The target was a DUF4258 domain-containing protein from Campylobacterota, and the sequence used may represent a single domain of it. The site lay across an arginine-rich helical face and the neighboring strands and loops.

Target sequence: MREAVYIGNIEWRQHALERMLQRGISRNEVKLAIQNGEILERYESDIPFPGALFFHFFTKTIHVVASFDEEEKRIYIITAYIPNNEYFDDDLKTRRRDEN

Starting antibody Fv: VH: EVKLHQSGAELVNPGASVKISCKAPGYNFGLNYYEWVKQRPGHGLEWIGEIDAADGLTNYNEKFKDKATFTADTSSNTAYMQLSSLTSDDSAVYYCAKNDGVYWGQGTTVTVSS VL: DIELTQSPSSMYASLGERVTITCKASQDVSGYLNWFQQKPGKSPKTLIYHATKLMDGVPSRFSGSGSGQDYSLIISSLEFEDMGIYYCLQTEALPYTFGGGTKLELK

Co-folded model of the target and the binder:
Amino acid sequence: MREAVYIGNIEWRQHALERMLQRGISRNEVKLAIQNGEILERYESDIPFPGALFFHFFTKTIHVVASFDEEEKRIYIITAYIPNNEYFDDDLKTRRRDEN
Amino acid sequence: EVKLHQSGAELVNPGASVKISCKAPGYNFGLNYYEWVKQRPGHGLEWIGEIDAADGLTNYNEKFKDKATFTADTSSNTAYMQLSSLTSDDSAVYYCAKNDGVYWGQGTTVTVSS
Amino acid sequence: DIELTQSPSSMYASLGERVTITCKASQDVSGYLNWFQQKPGKSPKTLIYHATKLMDGVPSRFSGSGSGQDYSLIISSLEFEDMGIYYCLQTEALPYTFGGGTKLELK
């Protein structure tokens, strides 16, 4: 995913860009998260393409969910968001288990 | 296997509210947008909006902005849509959907009596 | 909002016939267009996603084509079980929008 995909191989559909704008997340932040971020989860059985959840901190913490089309060597951005404690523990990496 | 299970049919009075549930598999619940769709004869299918279960971000179709409210509960792997101030125009079958409308729930019929 | 115009709105076809249903978008949707089938009293069943990609378990007689604003669903040889209503859905931009549907009936 990381090595094959730099710069020119990310698909930026309009809906994904709109969601990023709503969250204050730039294309560069997403690129950095894919290049340098920690992979928190892998979704190797996802359809149509396998994917991963990336964690990255530079000036703020973001999560990026992306999938990889091996045939076309292309990345699709599924979602990108700023994690919060309603859904993640204090490390912003581990999903909260709701015991309430 | 992706199975979205919606709550049962509702018969409600005008002016009331109703809350429809959409239970999803727990594995990927917080990684998905959940879409809500209205279907009436003569009006086709209408996208009501969506919620991202990861952070609660919502997007509403402007037509439904004052009608629908979305929530998501990761503890129960359930997305919810509340419809408020019900009128006869709100009588419809409502669907939840996942993965940008690829997987659909079985539908929930809401009937607003007069 | 992106408007999707389906043609025809209804049609009759014979078993074994090649059926083509079209969906025209008011602006470029870059292949973010799904096709689904709905039978009376049943929920939607997605056949094609991202314009051309066949869902698992959908018969290979179904195919999708198109780009930009013009998309087609093709049934190469109609079977009895293919009767129902077919819809297109664009997911390029919010709000998501649906075509008006194509009712396919046995001749």
């Amino acid at each position: 995913m990381r090595e094959a995909v730099y710069i020119g191989n990310i698909e930026w559909r309009q809906h994904a860009l709109e969601r990023m704008l709503q969250r204050g997340i730039s294309r560069n932040e997403v690129k950095l998260a894919i290049q340098n971020g920690e992979i928190l989860e892998r979704y190797e059985s996802d359809i149509p393409f396998p994917g991963a959840l990336f964690f990255h901190f530079f000036t703020k913490t973001i999560h990026v969910v992306a999938s990889f089309d091996e045939e076309e060597k292309r990345i699709y951005i599924i979602t990108a968001y700023i994690p919060n404690n309603e859904y993640f523990d204090d490390d912003l990496k581990t999903r909260r288990r709701d015991e309430n | 296997e992706v199975k979205l299970h919606q709550s049962g049919a509702e018969l409600v009075n005008p002016g009331a509210s109703v809350k429809i549930s959409c239970k999803a598999p727990g594995y990927n619940f917080g990684l998905n947008y959940y879409e809500w769709v209205k279907q009436r004869p003569g009006h086709g299918l209408e996208w009501i909006g969506e919620i991202d279960a990861a952070d609660g971000l919502t997007n509403y179709n402007e037509k439904f902005k004052d009608k629908a409210t979305f929530t998501a509960d990761t503890s129960s792997n359930t997305a919810y849509m509340q419809l408020s101030s019900l009128t006869s125009d709100d009588s419809a079958v409502y669907y939840c959907a996942k993965n940008d409308g690829v997987y659909w729930g079985q539908g929930t019929t809401v009937t607003v009596s007069s | 909002d992106i408007e999707l115009t389906q043609s025809p709105s209804s049609m009759y076809a014979s078993l074994g016939e090649r059926v083509t249903i079209t969906c025209k978008a008011s602006q470029d949707v870059s292949g973010y267009l799904n096709w689904f089938q709905q039978k009376p009293g049943k929920s939607p069943k997605t056949l094609i996603y991202h314009a051309t990609k066949l869902m698992d378990g959908v018969p290979s007689r179904f195919s999708g084509s198109g780009s930009g604003q013009d998309y087609s669903l093709i049934i190469s040889s109609l079977e009895f079980e293919d009767m129902g209503i077919y819809y297109c859905l664009q997911t390029e931009a919010l709000p998501y929008t649906f075509g008006g549907g194509t009712k396919l009936e046995l001749k």

All structures and outcomes here came from computational prediction and may differ from real binding. Numbering is sequential along each chain. Antibody residues and mutations are prefixed VH or VL, and residues without a prefix belong to the target.

In the starting model, acidic VH side chains faced target R13, R19 and R23, while VL CDR-L3 lay against Q14 and H15. This design served as the first lead.

The VL H50F/T91S/Y96F variant showed improved predicted target engagement and became the current lead. In CDR-L2, VL H50 had only grazed Y76, whereas phenylalanine packed against P48, F49 and Y76, a patch suited to a nonpolar ring. VL S91 made a backbone hydrogen bond to R13, and VL F96 still packed on H15 despite losing its hydrogen bond. The added packing was a plausible cause, although the mutations were not tested separately.

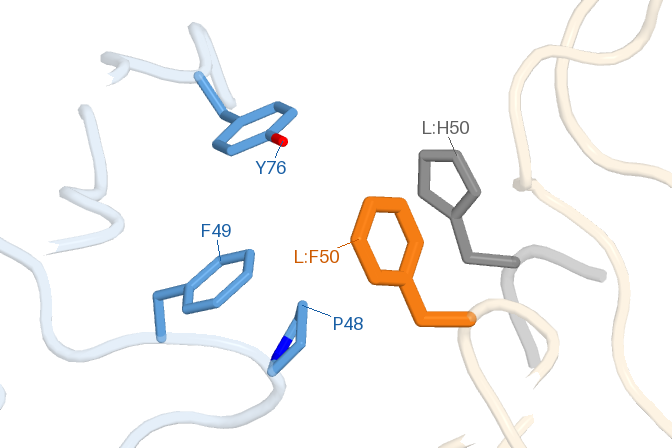
VL H50F beside target P48, F49 and Y76, with the old side chain gray, the new one orange and target residues blue. These views use one predicted model apiece and draw its polar contacts as dashes; the text counts only contacts that most of the models share.

Modeling suggested that, upon VH D55F/N59Q, the binder lost much of its affinity. In the current lead, these CDR-H2 positions supplied a salt bridge to R23 and a hydrogen bond to Q22. Phenylalanine cannot pair with a charge, and glutamine extends the amide farther out. The variant could not be placed reliably, so these explanations remained inferences.

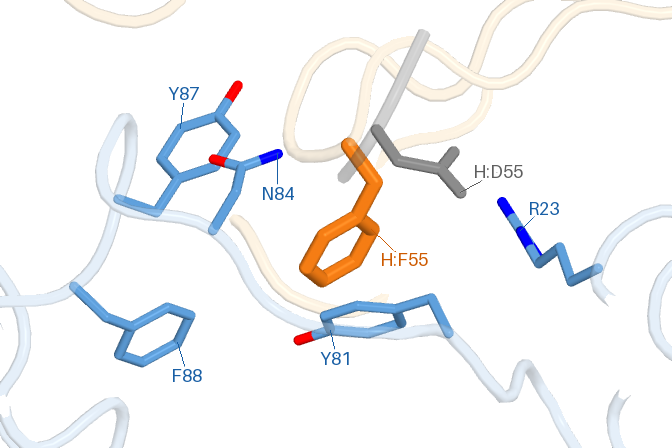
VH D55F near target R23, Y81 and Y87, with the variant laid onto the earlier design's pose.

The VH Y27A/Y33Q/L57Y variant was predicted to bind worse. VH Q33, in CDR-H1, hydrogen-bonded to R19 but lacked the tyrosine's packing on H15. VH L57 had lain across R19, Q22 and R23, whereas tyrosine there packed only on Q22. VH A27 gave up marginal contacts with R95 and R97. Reduced packing along the helix may have outweighed the hydrogen bond.

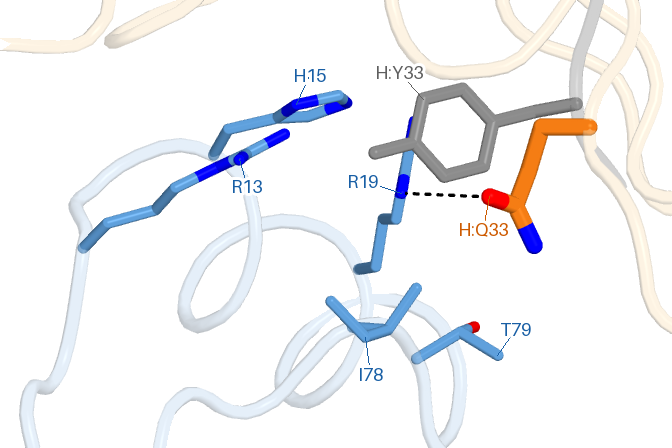
VH Y33Q among target R13, H15, R19 and T79.

With VH Y33E and VL K53N, predicted engagement was comparable to that of the current lead, which was kept. VH E33 exchanged packing on H15 for a salt bridge to R19. VL K53 had rested on P48 and F49, but the shorter asparagine merely brushed P48. Better charge pairing may have offset the lost packing.

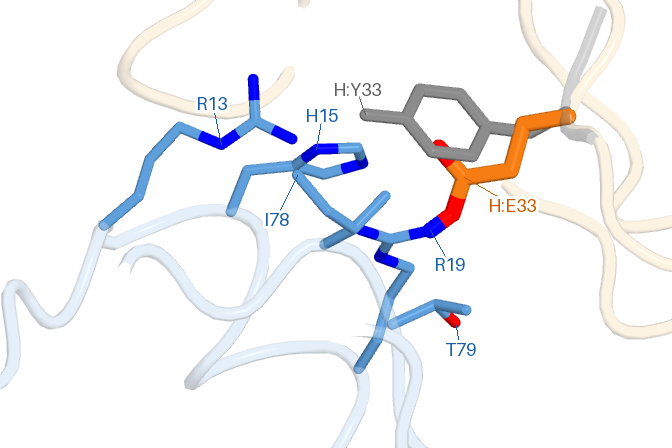
VH Y33E among target R13, H15, R19 and T79.

Upon VH A54L and VL Y49F/L94Y, modeled affinity fell sharply. In the current lead, VH A54 packed on Y81, framework residue VL Y49 on I47 and P48, and VL L94 on H15. Enlarging the alanine or leucine could have crowded the interface, but no dependable pose emerged to show this.

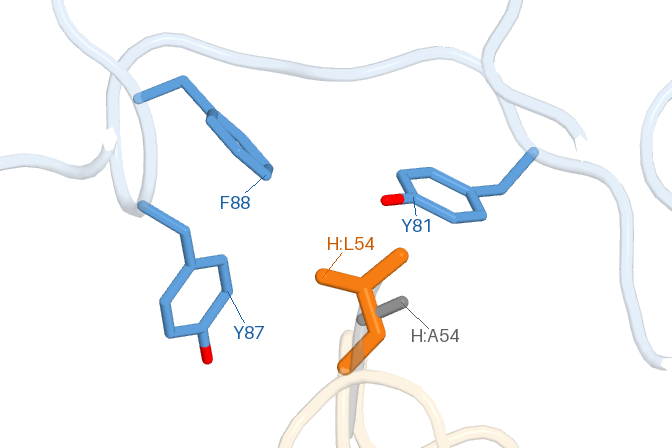
VH A54L near target Y81, Y87 and F88.

The variant carrying VH N59H and VL F50V was expected to bind worse. It replaced the amide that hydrogen-bonded to Q22 and the ring that covered P48, F49 and Y76. Valine was probably too short to span that patch, although the variant's placement was too uncertain to assign the loss to either mutation.

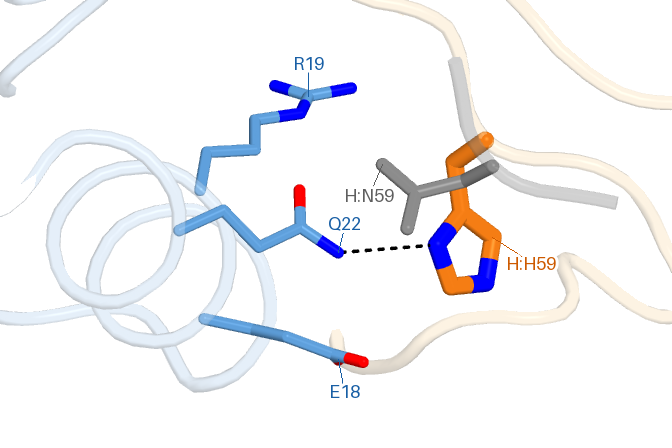
VH N59H near target E18, R19 and Q22.

VH F29L/D52N/D55Y reduced predicted engagement. VH F29 had only skimmed Y87, but both aspartates had formed salt bridges with R23, and VH D52 also hydrogen-bonded to T79. The model found no reliable binding mode. Removing negative charge opposite an arginine was a likely reason, since even the similarly shaped asparagine cannot form a salt bridge.

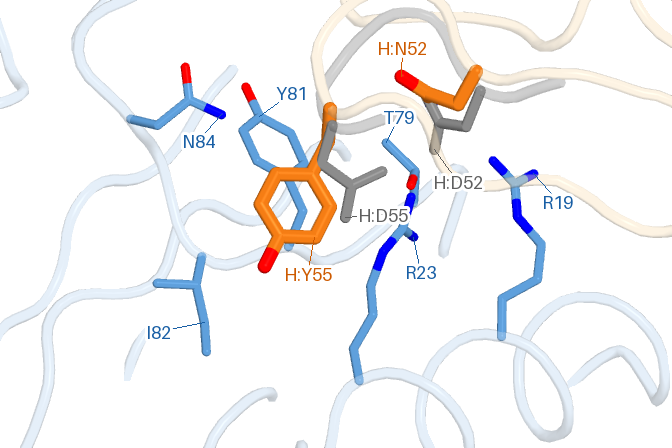
VH D52N/D55Y near target R19, R23, T79 and Y81, with the variant laid onto the earlier design's pose.

Modeling suggested that, upon VL M55K/E92Y, the binder gained affinity, and this variant became the current lead. VL Y92 kept the backbone hydrogen bond to H15 and added packing on R13 and Q14, whose long side chains can accommodate a flat ring. VL M55 had scarcely reached I47, and lysine made no stable contact. The tyrosine was thus the likelier contributor, and the gain came despite VH L31 losing its packing on Y81 and R95.

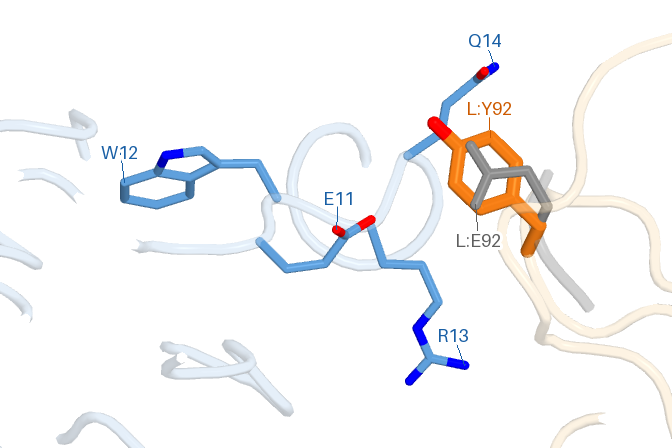
VL E92Y beside target E11, W12, R13 and Q14.

The VL Y32Q/L94V variant was predicted to bind far worse and could not be positioned with confidence. VL Y32, in CDR-L1, had packed on R13, and VL L94 on H15. Glutamine offers an arginine no aromatic face and valine has less reach than leucine, so either mutation might have loosened the interface.

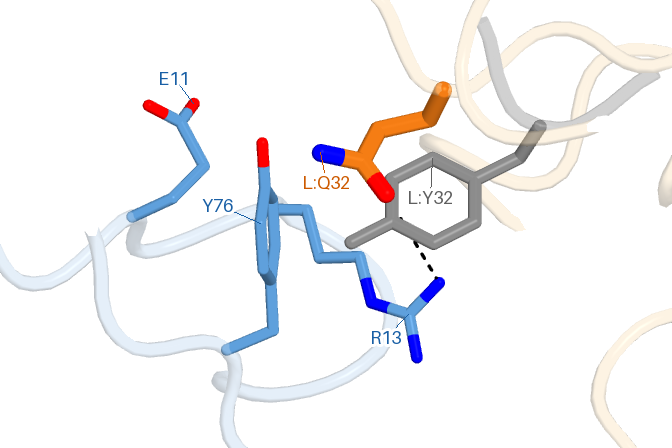
VL Y32Q near target E11, R13 and Y76.

The effect of VH N99T/Y103P on computed engagement was a large reduction. In CDR-H3, VH Y103 had packed on I47 and VH N99 had lightly touched it, but neither replacement maintained contact. VH Y33 and VH E50 also lost their packing on H15. Proline restricts the backbone, so a distorted loop might account for these more distant losses.

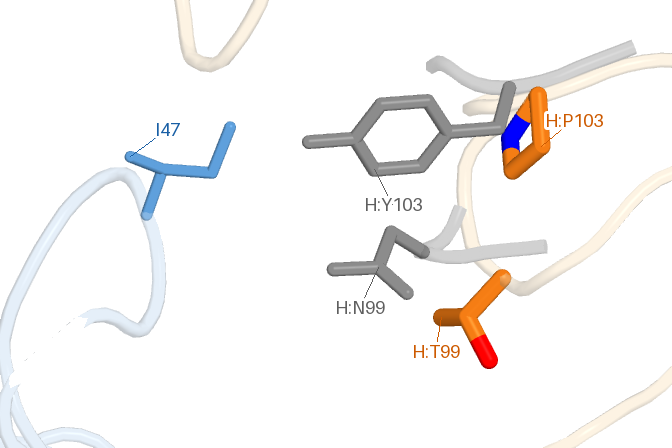
VH N99T/Y103P near target I47.

Upon VH Y33N and VL F50Y/L94V, the binder was modeled to lose affinity. VH Y33 had packed on H15, R19 and T79 and hydrogen-bonded to R23 and T79, whereas asparagine made only glancing contact with H15 and R19. VL Y50 gained a hydrogen bond to Y76 but stopped packing on P48 and F49, suggesting that a hydroxyl suited this patch poorly. VL V94 still packed on H15, so valine did not necessarily break that contact.

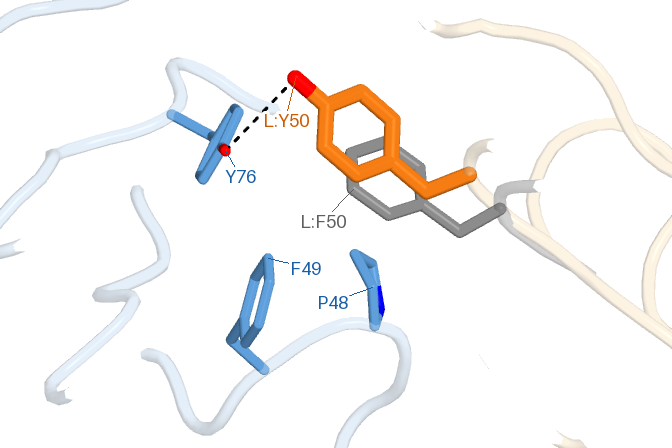
VL F50Y beside target P48, F49 and Y76.

The variant combining VH Y33E/N99K with VL K53N was predicted to bind better and became the current lead. VH K99 formed a salt bridge with D46, hydrogen-bonded to the I47 backbone and packed on I47, which VH Y103 no longer did. VH E33 paired with R19, as did VH D52, which lost its bond to T79. VL N53 again only brushed P48. Because VH Y33E with VL K53N had made little difference in an earlier lead, the lysine probably drove the gain, its charged tip and aliphatic stem matching an acidic residue beside a hydrophobic one.

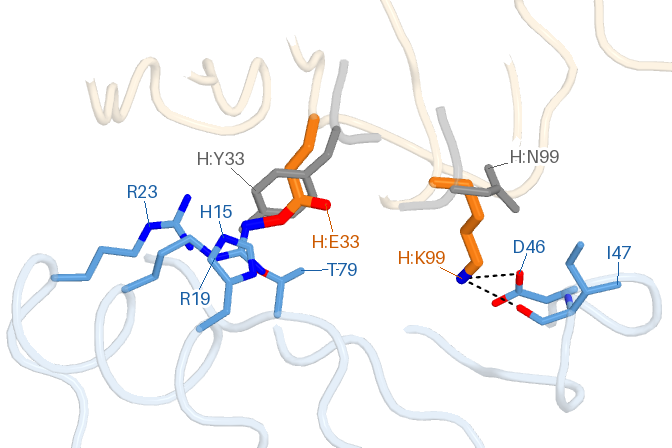
VH Y33E/N99K with target R19, R23, D46 and I47.

VH F29Y/E33T improved predicted engagement, and both mutations were carried into the current lead. VH F29 had made only slight contact with Y43, whereas tyrosine packed on S45 and D46, a polar stretch compatible with its hydroxyl. VH T33 replaced the salt bridge to R19 with a hydrogen bond. That charge may have been dispensable because VH E50 and VH D52 already paired with R19.

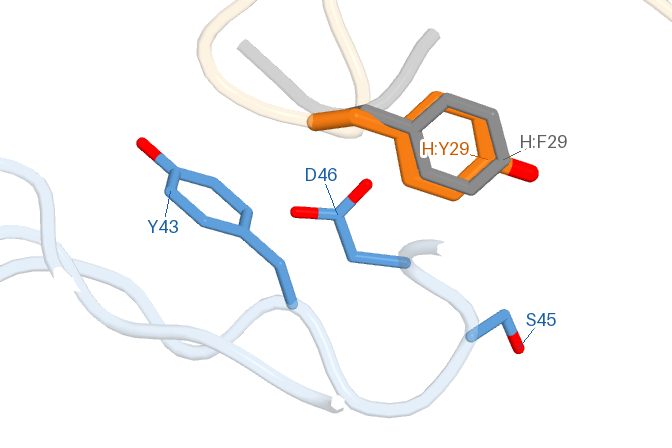
VH F29Y near target Y43, S45 and D46.

Modeling indicated a loss of affinity upon VH T33H/L57F/N59A. VH H33 still hydrogen-bonded to R19, and VH F57 packed on R19, Q22 and R23 as leucine had. VH A59, however, could not hydrogen-bond to Q22. The salt bridge from VH D52 to R19 and the backbone bond from VL L94 to E18 also disappeared, so the cost probably lay in the polar network along the helix.

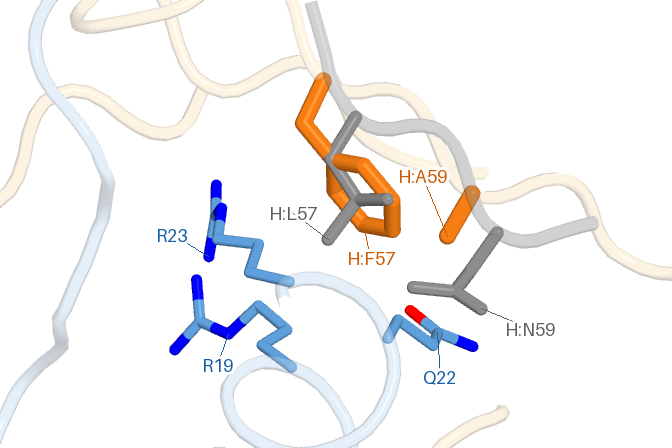
VH L57F/N59A against target R19, Q22 and R23.

The variant with VH D52T and VL L94M was predicted to bind worse. VH T52 hydrogen-bonded to R19 in place of the salt bridges to R19 and R23. VL M94 packed on H15 and E18 but lacked the backbone hydrogen bond to E18. New packing of VH L31 on I78 apparently did not compensate.

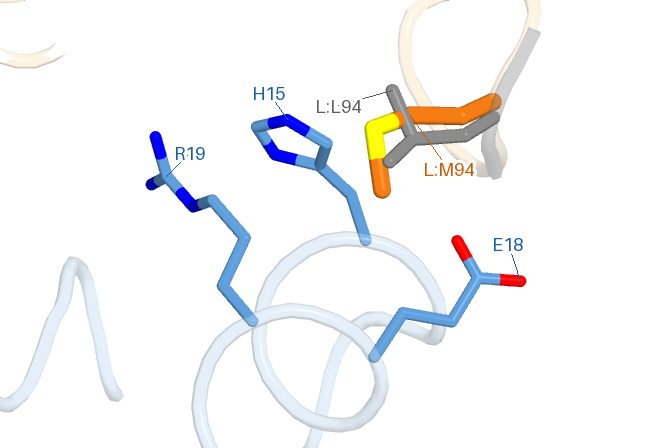
VL L94M beside target H15, E18 and R19.

The best design therefore carried VH F29Y/Y33T/N99K and VL H50F/K53N/M55K/T91S/E92Y/Y96F. It was predicted to bind far better than the starting Fv, with a confidently modeled interface.

Final sequence: VH: EVKLHQSGAELVNPGASVKISCKAPGYNYGLNTYEWVKQRPGHGLEWIGEIDAADGLTNYNEKFKDKATFTADTSSNTAYMQLSSLTSDDSAVYYCAKKDGVYWGQGTTVTVSS VL: DIELTQSPSSMYASLGERVTITCKASQDVSGYLNWFQQKPGKSPKTLIYFATNLKDGVPSRFSGSGSGQDYSLIISSLEFEDMGIYYCLQSYALPFTFGGGTKLELK

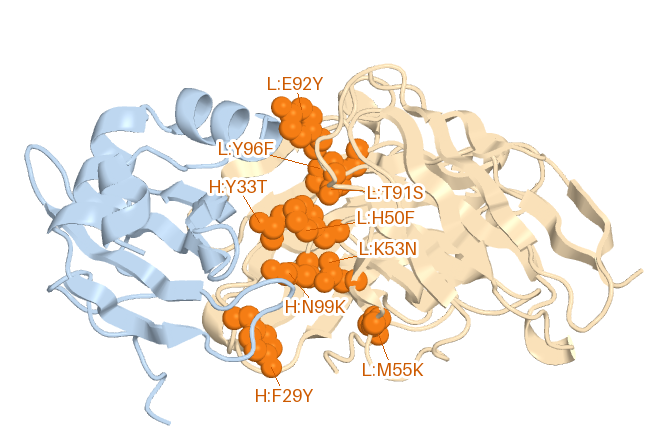
The final complex, with the target pale blue, the binder pale orange and side chains that differ from the start as orange spheres.

Overall, the predictions favored acidic side chains opposite the target's arginines, with VH E50, VH D52 and VH D55 serving R19 and R23, and VH D100 serving R13. Around these, they favored an amide at VH 59 for Q22 and leucine at VH 57 across the helix. VH 33 was more permissive, accepting tyrosine, glutamate or threonine. The loop from S45 to F49 was best met by tyrosine at VH 29, lysine at VH 99 and a nonpolar ring at VL 50 that also reached Y76. Tyrosines at VL 32 and VL 92 covered R13, while VL L94 and VL F96 packed on H15.

The predictions disfavored variants that neutralized the CDR-H2 aspartates, replaced VH N59, VL Y32, VL F50 or VL L94, enlarged VH A54, or put proline at VH 103. Because mutations were always tested in groups, these remain provisional guides for any single position.